Student: Which surface of the target, Holin, does this minibinder cover?

Tutor: A long helical stretch toward the C-terminus, where nonpolar side chains lie among polar and charged ones. The structures and binding effects here are all model predictions, so experiments might show something different.

Student: The target sequence is: MISSDTLENVGAVMQWVVAPIAAFVWLNYAKLQRHDVLIAVLQTETAAVQLAHDREIKEIRETSRAIMAKLDNIEEALRK

The 87-residue starting binder is: SEPIKAAMLATMQKFRAQLKELFEKNAKADALVTALIQAFKNASDKDDEKLFKQLLKALKDLVENMWIPFKELLANVEALEEAVKNL

This is the structural model for those sequences.
Amino acid sequence: MISSDTLENVGAVMQWVVAPIAAFVWLNYAKLQRHDVLIAVLQTETAAVQLAHDREIKEIRETSRAIMAKLDNIEEALRK
Amino acid sequence: SEPIKAAMLATMQKFRAQLKELFEKNAKADALVTALIQAFKNASDKDDEKLFKQLLKALKDLVENMWIPFKELLANVEALEEAVKNL
């Protein structure tokens, strides 16, 4: 005859040890199913970062030209 | 007046120094961004999805913030330009 205390203790061990292992296995299977989707998303996001970087470099170059031109004009105005 | 012109000239030279400093810092940031983009293109994406997304977000934020100091400097130069017109 199995006592209710023994059955409850077995249930607690199953919950605290087995459930985390099952969750870990399930998460790894879900991760495998998402592998192709993850690769496509990462490729898309990396390409977007590359385009943003290219745009920022162009804007920095244009802004720097404007700053230099304005500083030159200011210097000329102050010399007169 | 001459003291006002001297102060404006000094401010202008400070802005030239600030632009040079921003170019130097931007060159280092550009090299880092370029290296990180190449690493992401070459990486095998087998590890932690959450960590990779966090690193990619940090890279996007870095890229988007590279030009902000240049825009701020331009605004200061424009303010000086306007002040010079009122001499």

For binding to the target, is the binder's L62F variant an upgrade or a downgrade?

Tutor: Neither; it is a predicted sideways move. Both the start and this helix 2 variant lack a reliable placement on the target, so contacts explain nothing. The start remains the best design so far.

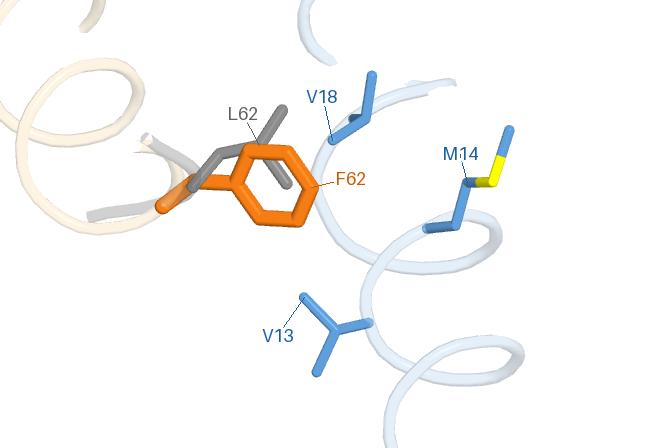
Binder L62F near target V13, M14 and V18, with the old binder overlaid on the new pose, the old side chain gray, the new one orange and target residues blue. Throughout, dashed lines are the polar contacts of just the one model drawn; the text goes by what most predictions agree on, which may be fewer bonds.

Student: Would L73M be a gain or a loss?

Tutor: A predicted loss. A flexible side chain replaces a branched one in helix 2, but neither design settles into a dependable pose, so the cause is unclear. L73 stays.

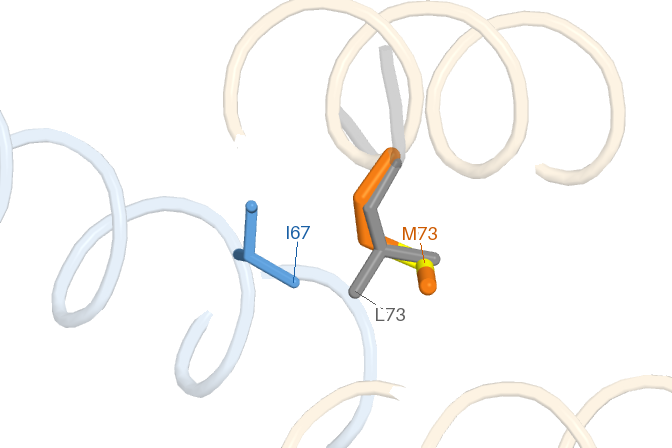
Binder L73M beside target I67, with the old binder overlaid on the new pose.

Student: Say whether D45N/F70M raises binding.

Tutor: It doesn't; predicted binding is flat. In binder helix 2, M70 rests against target T63, while N45 finds no lasting partner. The start offers no trustworthy contacts for comparison, and neither mutation is kept.

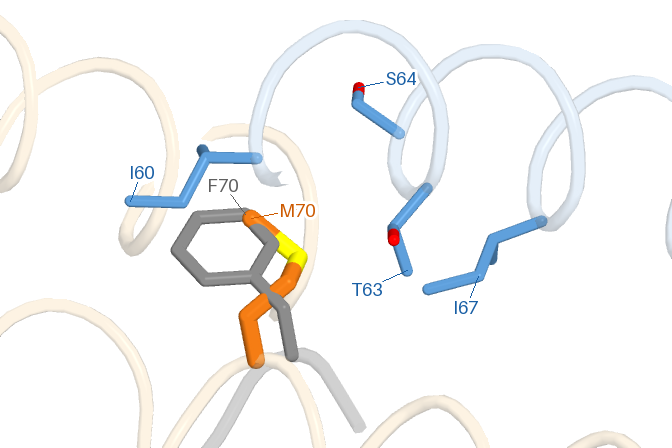
Binder F70M with target I60, T63, S64 and I67.

Student: Is W67F likely to hurt the interaction?

Tutor: No, it is predicted to help. The binder now has a defined pose, with F67 in helix 2 against target E56, E59, I60 and T63. The smaller ring may fit among the isoleucine and the glutamates' carbon stems more easily than tryptophan. W67F is carried forward.

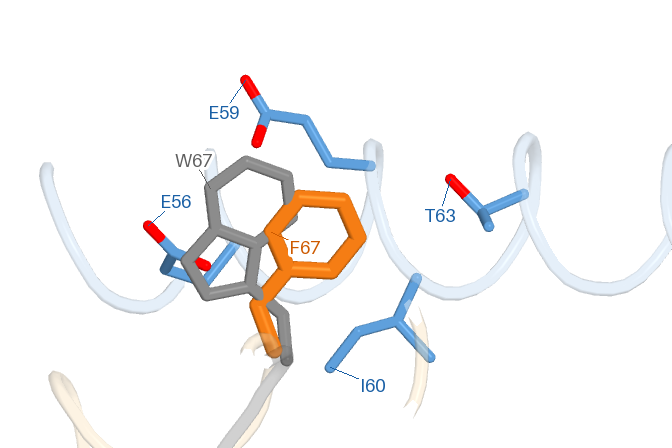
Binder W67F with target E56, E59, I60 and T63.

Student: Is adding F70D an upgrade or a downgrade?

Tutor: A large predicted downgrade. Binder F70 lies against target I60, and with aspartate the pose becomes uncertain. Burying a charge beside isoleucine is probably costly, whereas the methionine tolerated in the earlier pair is still nonpolar. F70 stays.

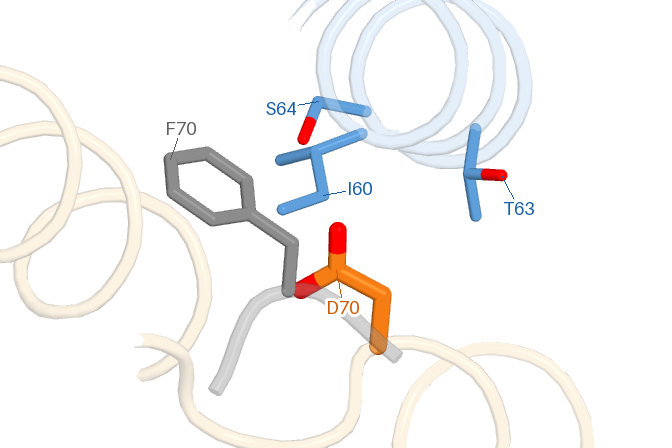
Binder F70D with target I60, T63 and S64.

Student: Would F40V be a gain or a loss?

Tutor: A large gain in predicted binding. Either side chain, in helix 1, meets target T46. With valine, binder S44 also hydrogen-bonds to target Q43, and binder D47 touches and hydrogen-bonds to target H35. Less bulk may let this end sit closer. F40V joins the best design so far.

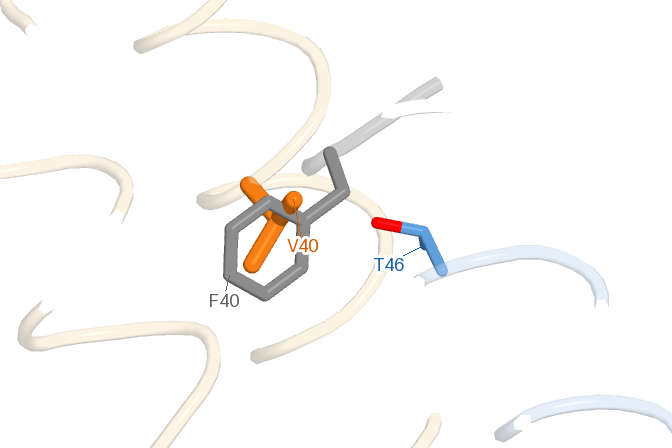
Binder F40V beside target T46.

Student: Say whether D30W/E49M raises binding.

Tutor: It doesn't; it sharply lowers predicted binding. In helix 1, D30 hydrogen-bonds to target H53, whereas W30 leans on target H53 and I57. In helix 2, position 49 moves from target L38 to L42. The pose shifts, and despite new contacts elsewhere, binder V40 leaves target T46 and the hydrogen bonds from binder S44 and D47 disappear. Neither mutation can be blamed alone, and both are dropped.

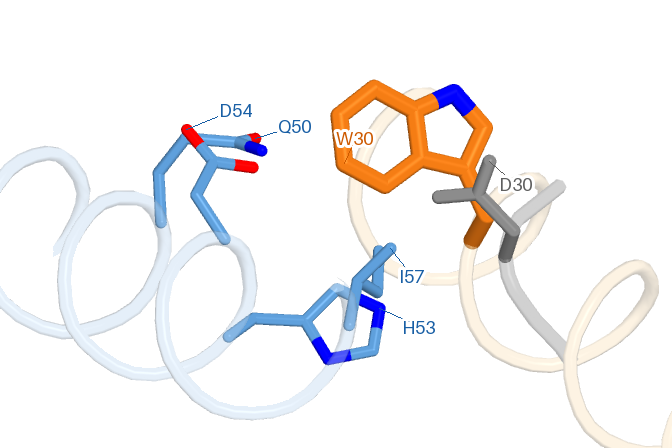
Binder D30W with target Q50, H53, D54 and I57, the old binder overlaid on the new pose.

Student: Is M8L/V63F likely to hurt the interaction?

Tutor: Yes, it is predicted to hurt badly. Binder M8 in helix 1 touches target L78, and V63 in helix 2 nestles against target V49, A52 and H53. The variant cannot be placed reliably. Phenylalanine may overcrowd the valine's site, though M8L could contribute too. Neither is kept.

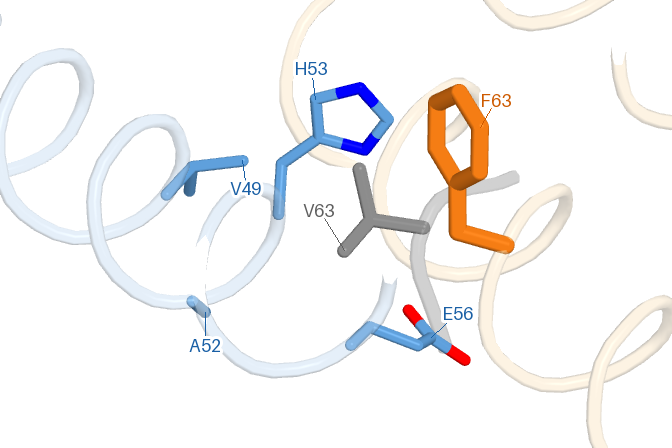
Binder V63F with target V49, A52, H53 and E56, the variant overlaid on the earlier pose.

Student: Is the L59H variant an upgrade or a downgrade?

Tutor: A predicted upgrade. Histidine in helix 2 keeps leucine's contact with target V49 and also reaches target E56, forming a hydrogen bond. A polar ring plausibly suits this border between nonpolar and acidic surface. Elsewhere, the hydrogen bonds from binder S44 and D47 go, while binder V40 gains a backbone hydrogen bond to target Q43. L59H is carried forward.

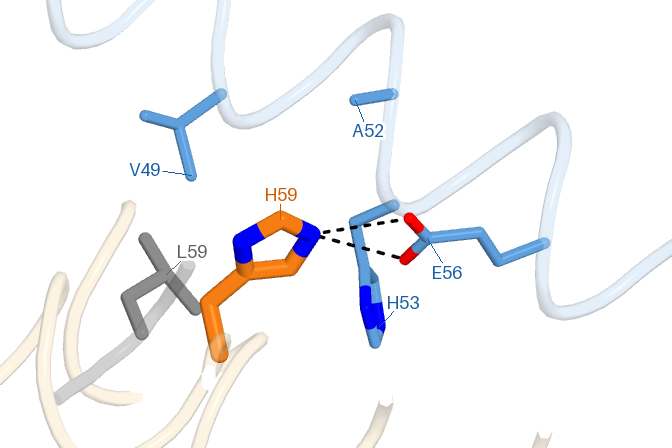
Binder L59H with target V49, A52, H53 and E56, the old binder overlaid on the new pose.

Student: Would L74V be a gain or a loss?

Tutor: A computed loss. Leucine in helix 2 spans target T63, I67 and K70, while valine reaches only I67. Other contacts come and go, but the shorter reach is a likely cause. L74 stays.

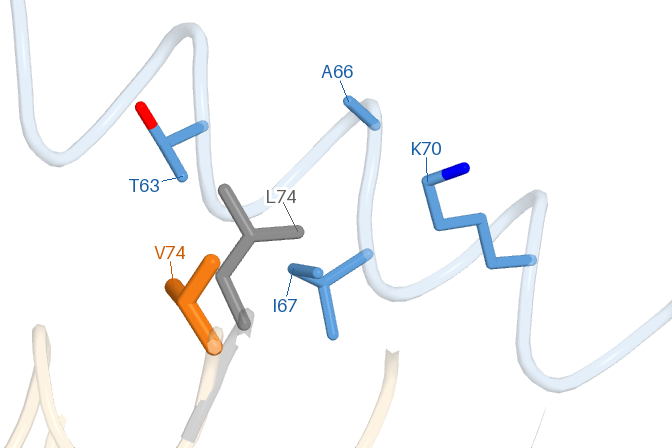
Binder L74V with target T63, A66, I67 and K70.

Student: Say whether D48P raises binding.

Tutor: It doesn't; modelled binding is about level. Aspartate and proline both touch target L42 from helix 2, suggesting that this contact needs no negative charge. The best design so far is unchanged.

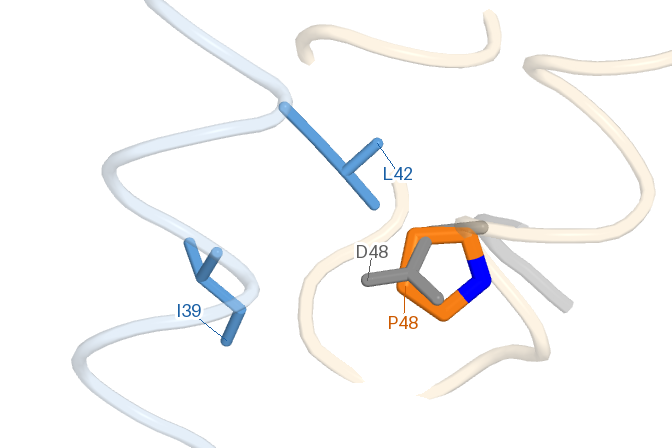
Binder D48P with target I39 and L42.

Student: Is L19V likely to hurt the interaction?

Tutor: No, it is expected to stay about the same. Leucine in helix 1 covers target S64, I67 and M68, and valine retains only I67. However, binder F23 and F70 pick up target S64, and F70 also meets target T63, which may compensate. L19V is not kept.

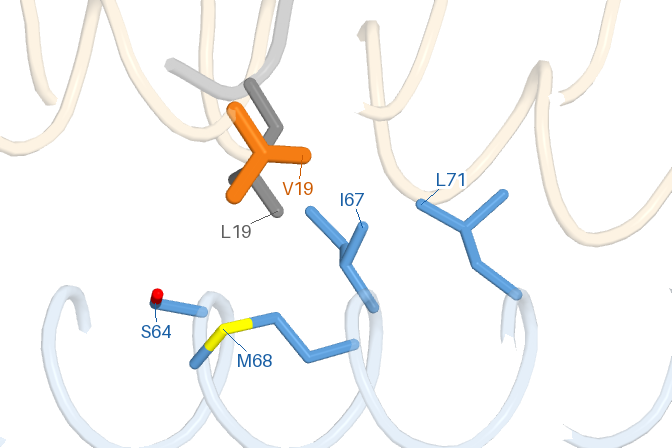
Binder L19V with target S64, I67, M68 and L71.

Student: Is F23L an upgrade or a downgrade?

Tutor: Neither, by prediction. Phenylalanine in helix 1 only grazes target S64, and leucine just brushes target S64 and M68, so little seems to depend on the ring. The mutation is set aside.

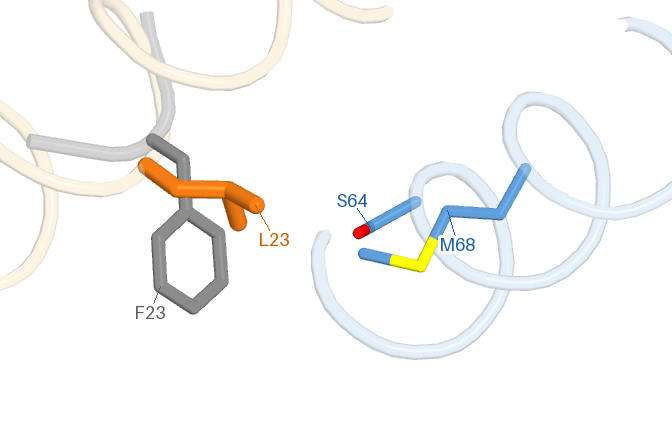
Binder F23L with target S64 and M68.

Student: Would I37N be a gain or a loss?

Tutor: A predicted loss. Isoleucine in helix 1 sits against target Q50, and asparagine hydrogen-bonds to it instead. Meanwhile, binder K41 loses its own bond to Q50, binder V40 its backbone bond to target Q43, and binder D48 its contact with target L42. The new hydrogen bond apparently fails to repay those losses. I37 stays.

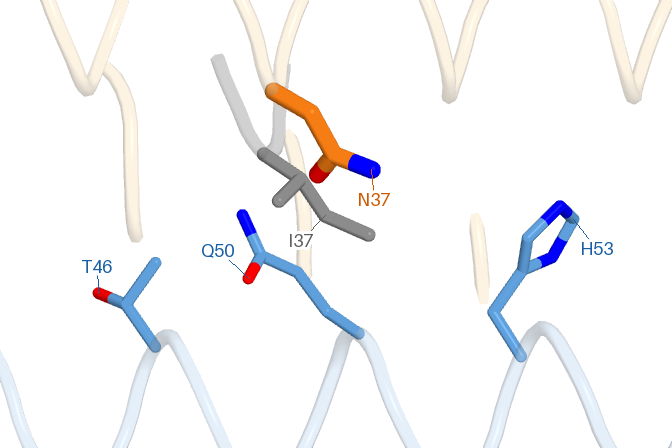
Binder I37N with target T46, Q50 and H53.

Student: Say whether M12A raises binding.

Tutor: It doesn't; computed binding is flat. Methionine in helix 1 lies across target L71, I74 and E75, which alanine scarcely reaches. Binder L9 gains a contact with target E75 and binder Q13 hydrogen-bonds to it, perhaps making up the difference. M12 stays.

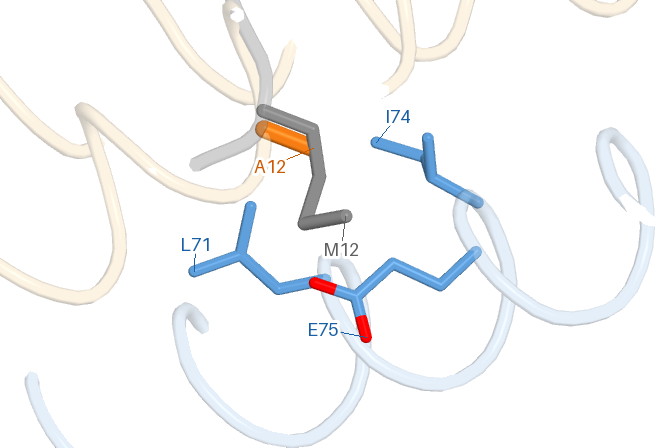
Binder M12A with target L71, I74 and E75.

Student: Is F23M/D48K likely to hurt the interaction?

Tutor: No, it is predicted to help. Binder position 23 still only skims target S64, while position 48 trades target L42 for I39, perhaps through lysine's longer carbon chain. Binder V40 loses its backbone bond to target Q43. These contacts don't clearly explain the gain, and neither mutation earns the credit alone. Both are kept.

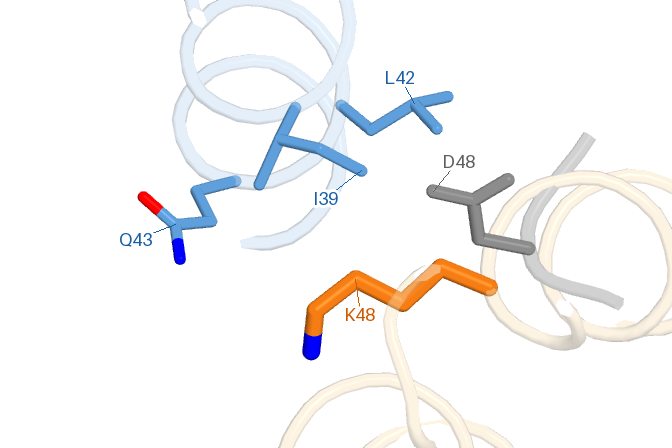
Binder D48K with target I39, L42 and Q43.

Student: Which variant ranks best overall?

Tutor: F23M/F40V/D48K/L59H/W67F, which has a confidently modelled interface and far better predicted binding than the start. Its sequence is: SEPIKAAMLATMQKFRAQLKELMEKNAKADALVTALIQAVKNASDKDKEKLFKQLLKAHKDLVENMFIPFKELLANVEALEEAVKNL

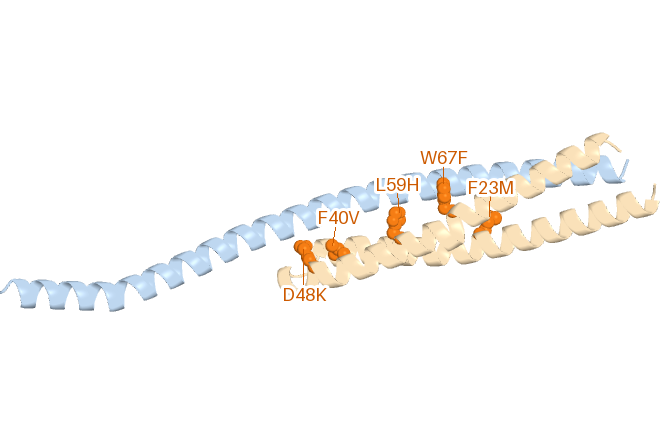
The whole final complex, with the target pale blue, the binder pale orange and side chains that differ from the start as orange spheres.

Student: What does this target want from a binder?

Tutor: The predictions favor two helices laying nonpolar side chains along its length. In the middle, binder F67 and F70 meet target I60, and binder L73 and L74 meet target I67. Binder V40 and I37 cover target T46 and Q50, while binder M8, L9 and V84 gather around target L78.

They also favor polar partners alongside. Binder D30, K41 and H59 hydrogen-bond to target H53, Q50 and E56, respectively. Salt bridges, untested by these trials, join binder R16 to target D72 and E75, binder K71 to target E59, and binder E81 to target K70.

On the binder, the predicted preferences are valine over phenylalanine at 40, phenylalanine over tryptophan at 67, histidine at 59, and M23 together with K48. Positions 12 and 19 tolerate smaller side chains. The predictions argue against aspartate at 70, asparagine at 37, valine at 74, the pairs D30W/E49M and M8L/V63F, and, at least in the starting design, methionine at 73.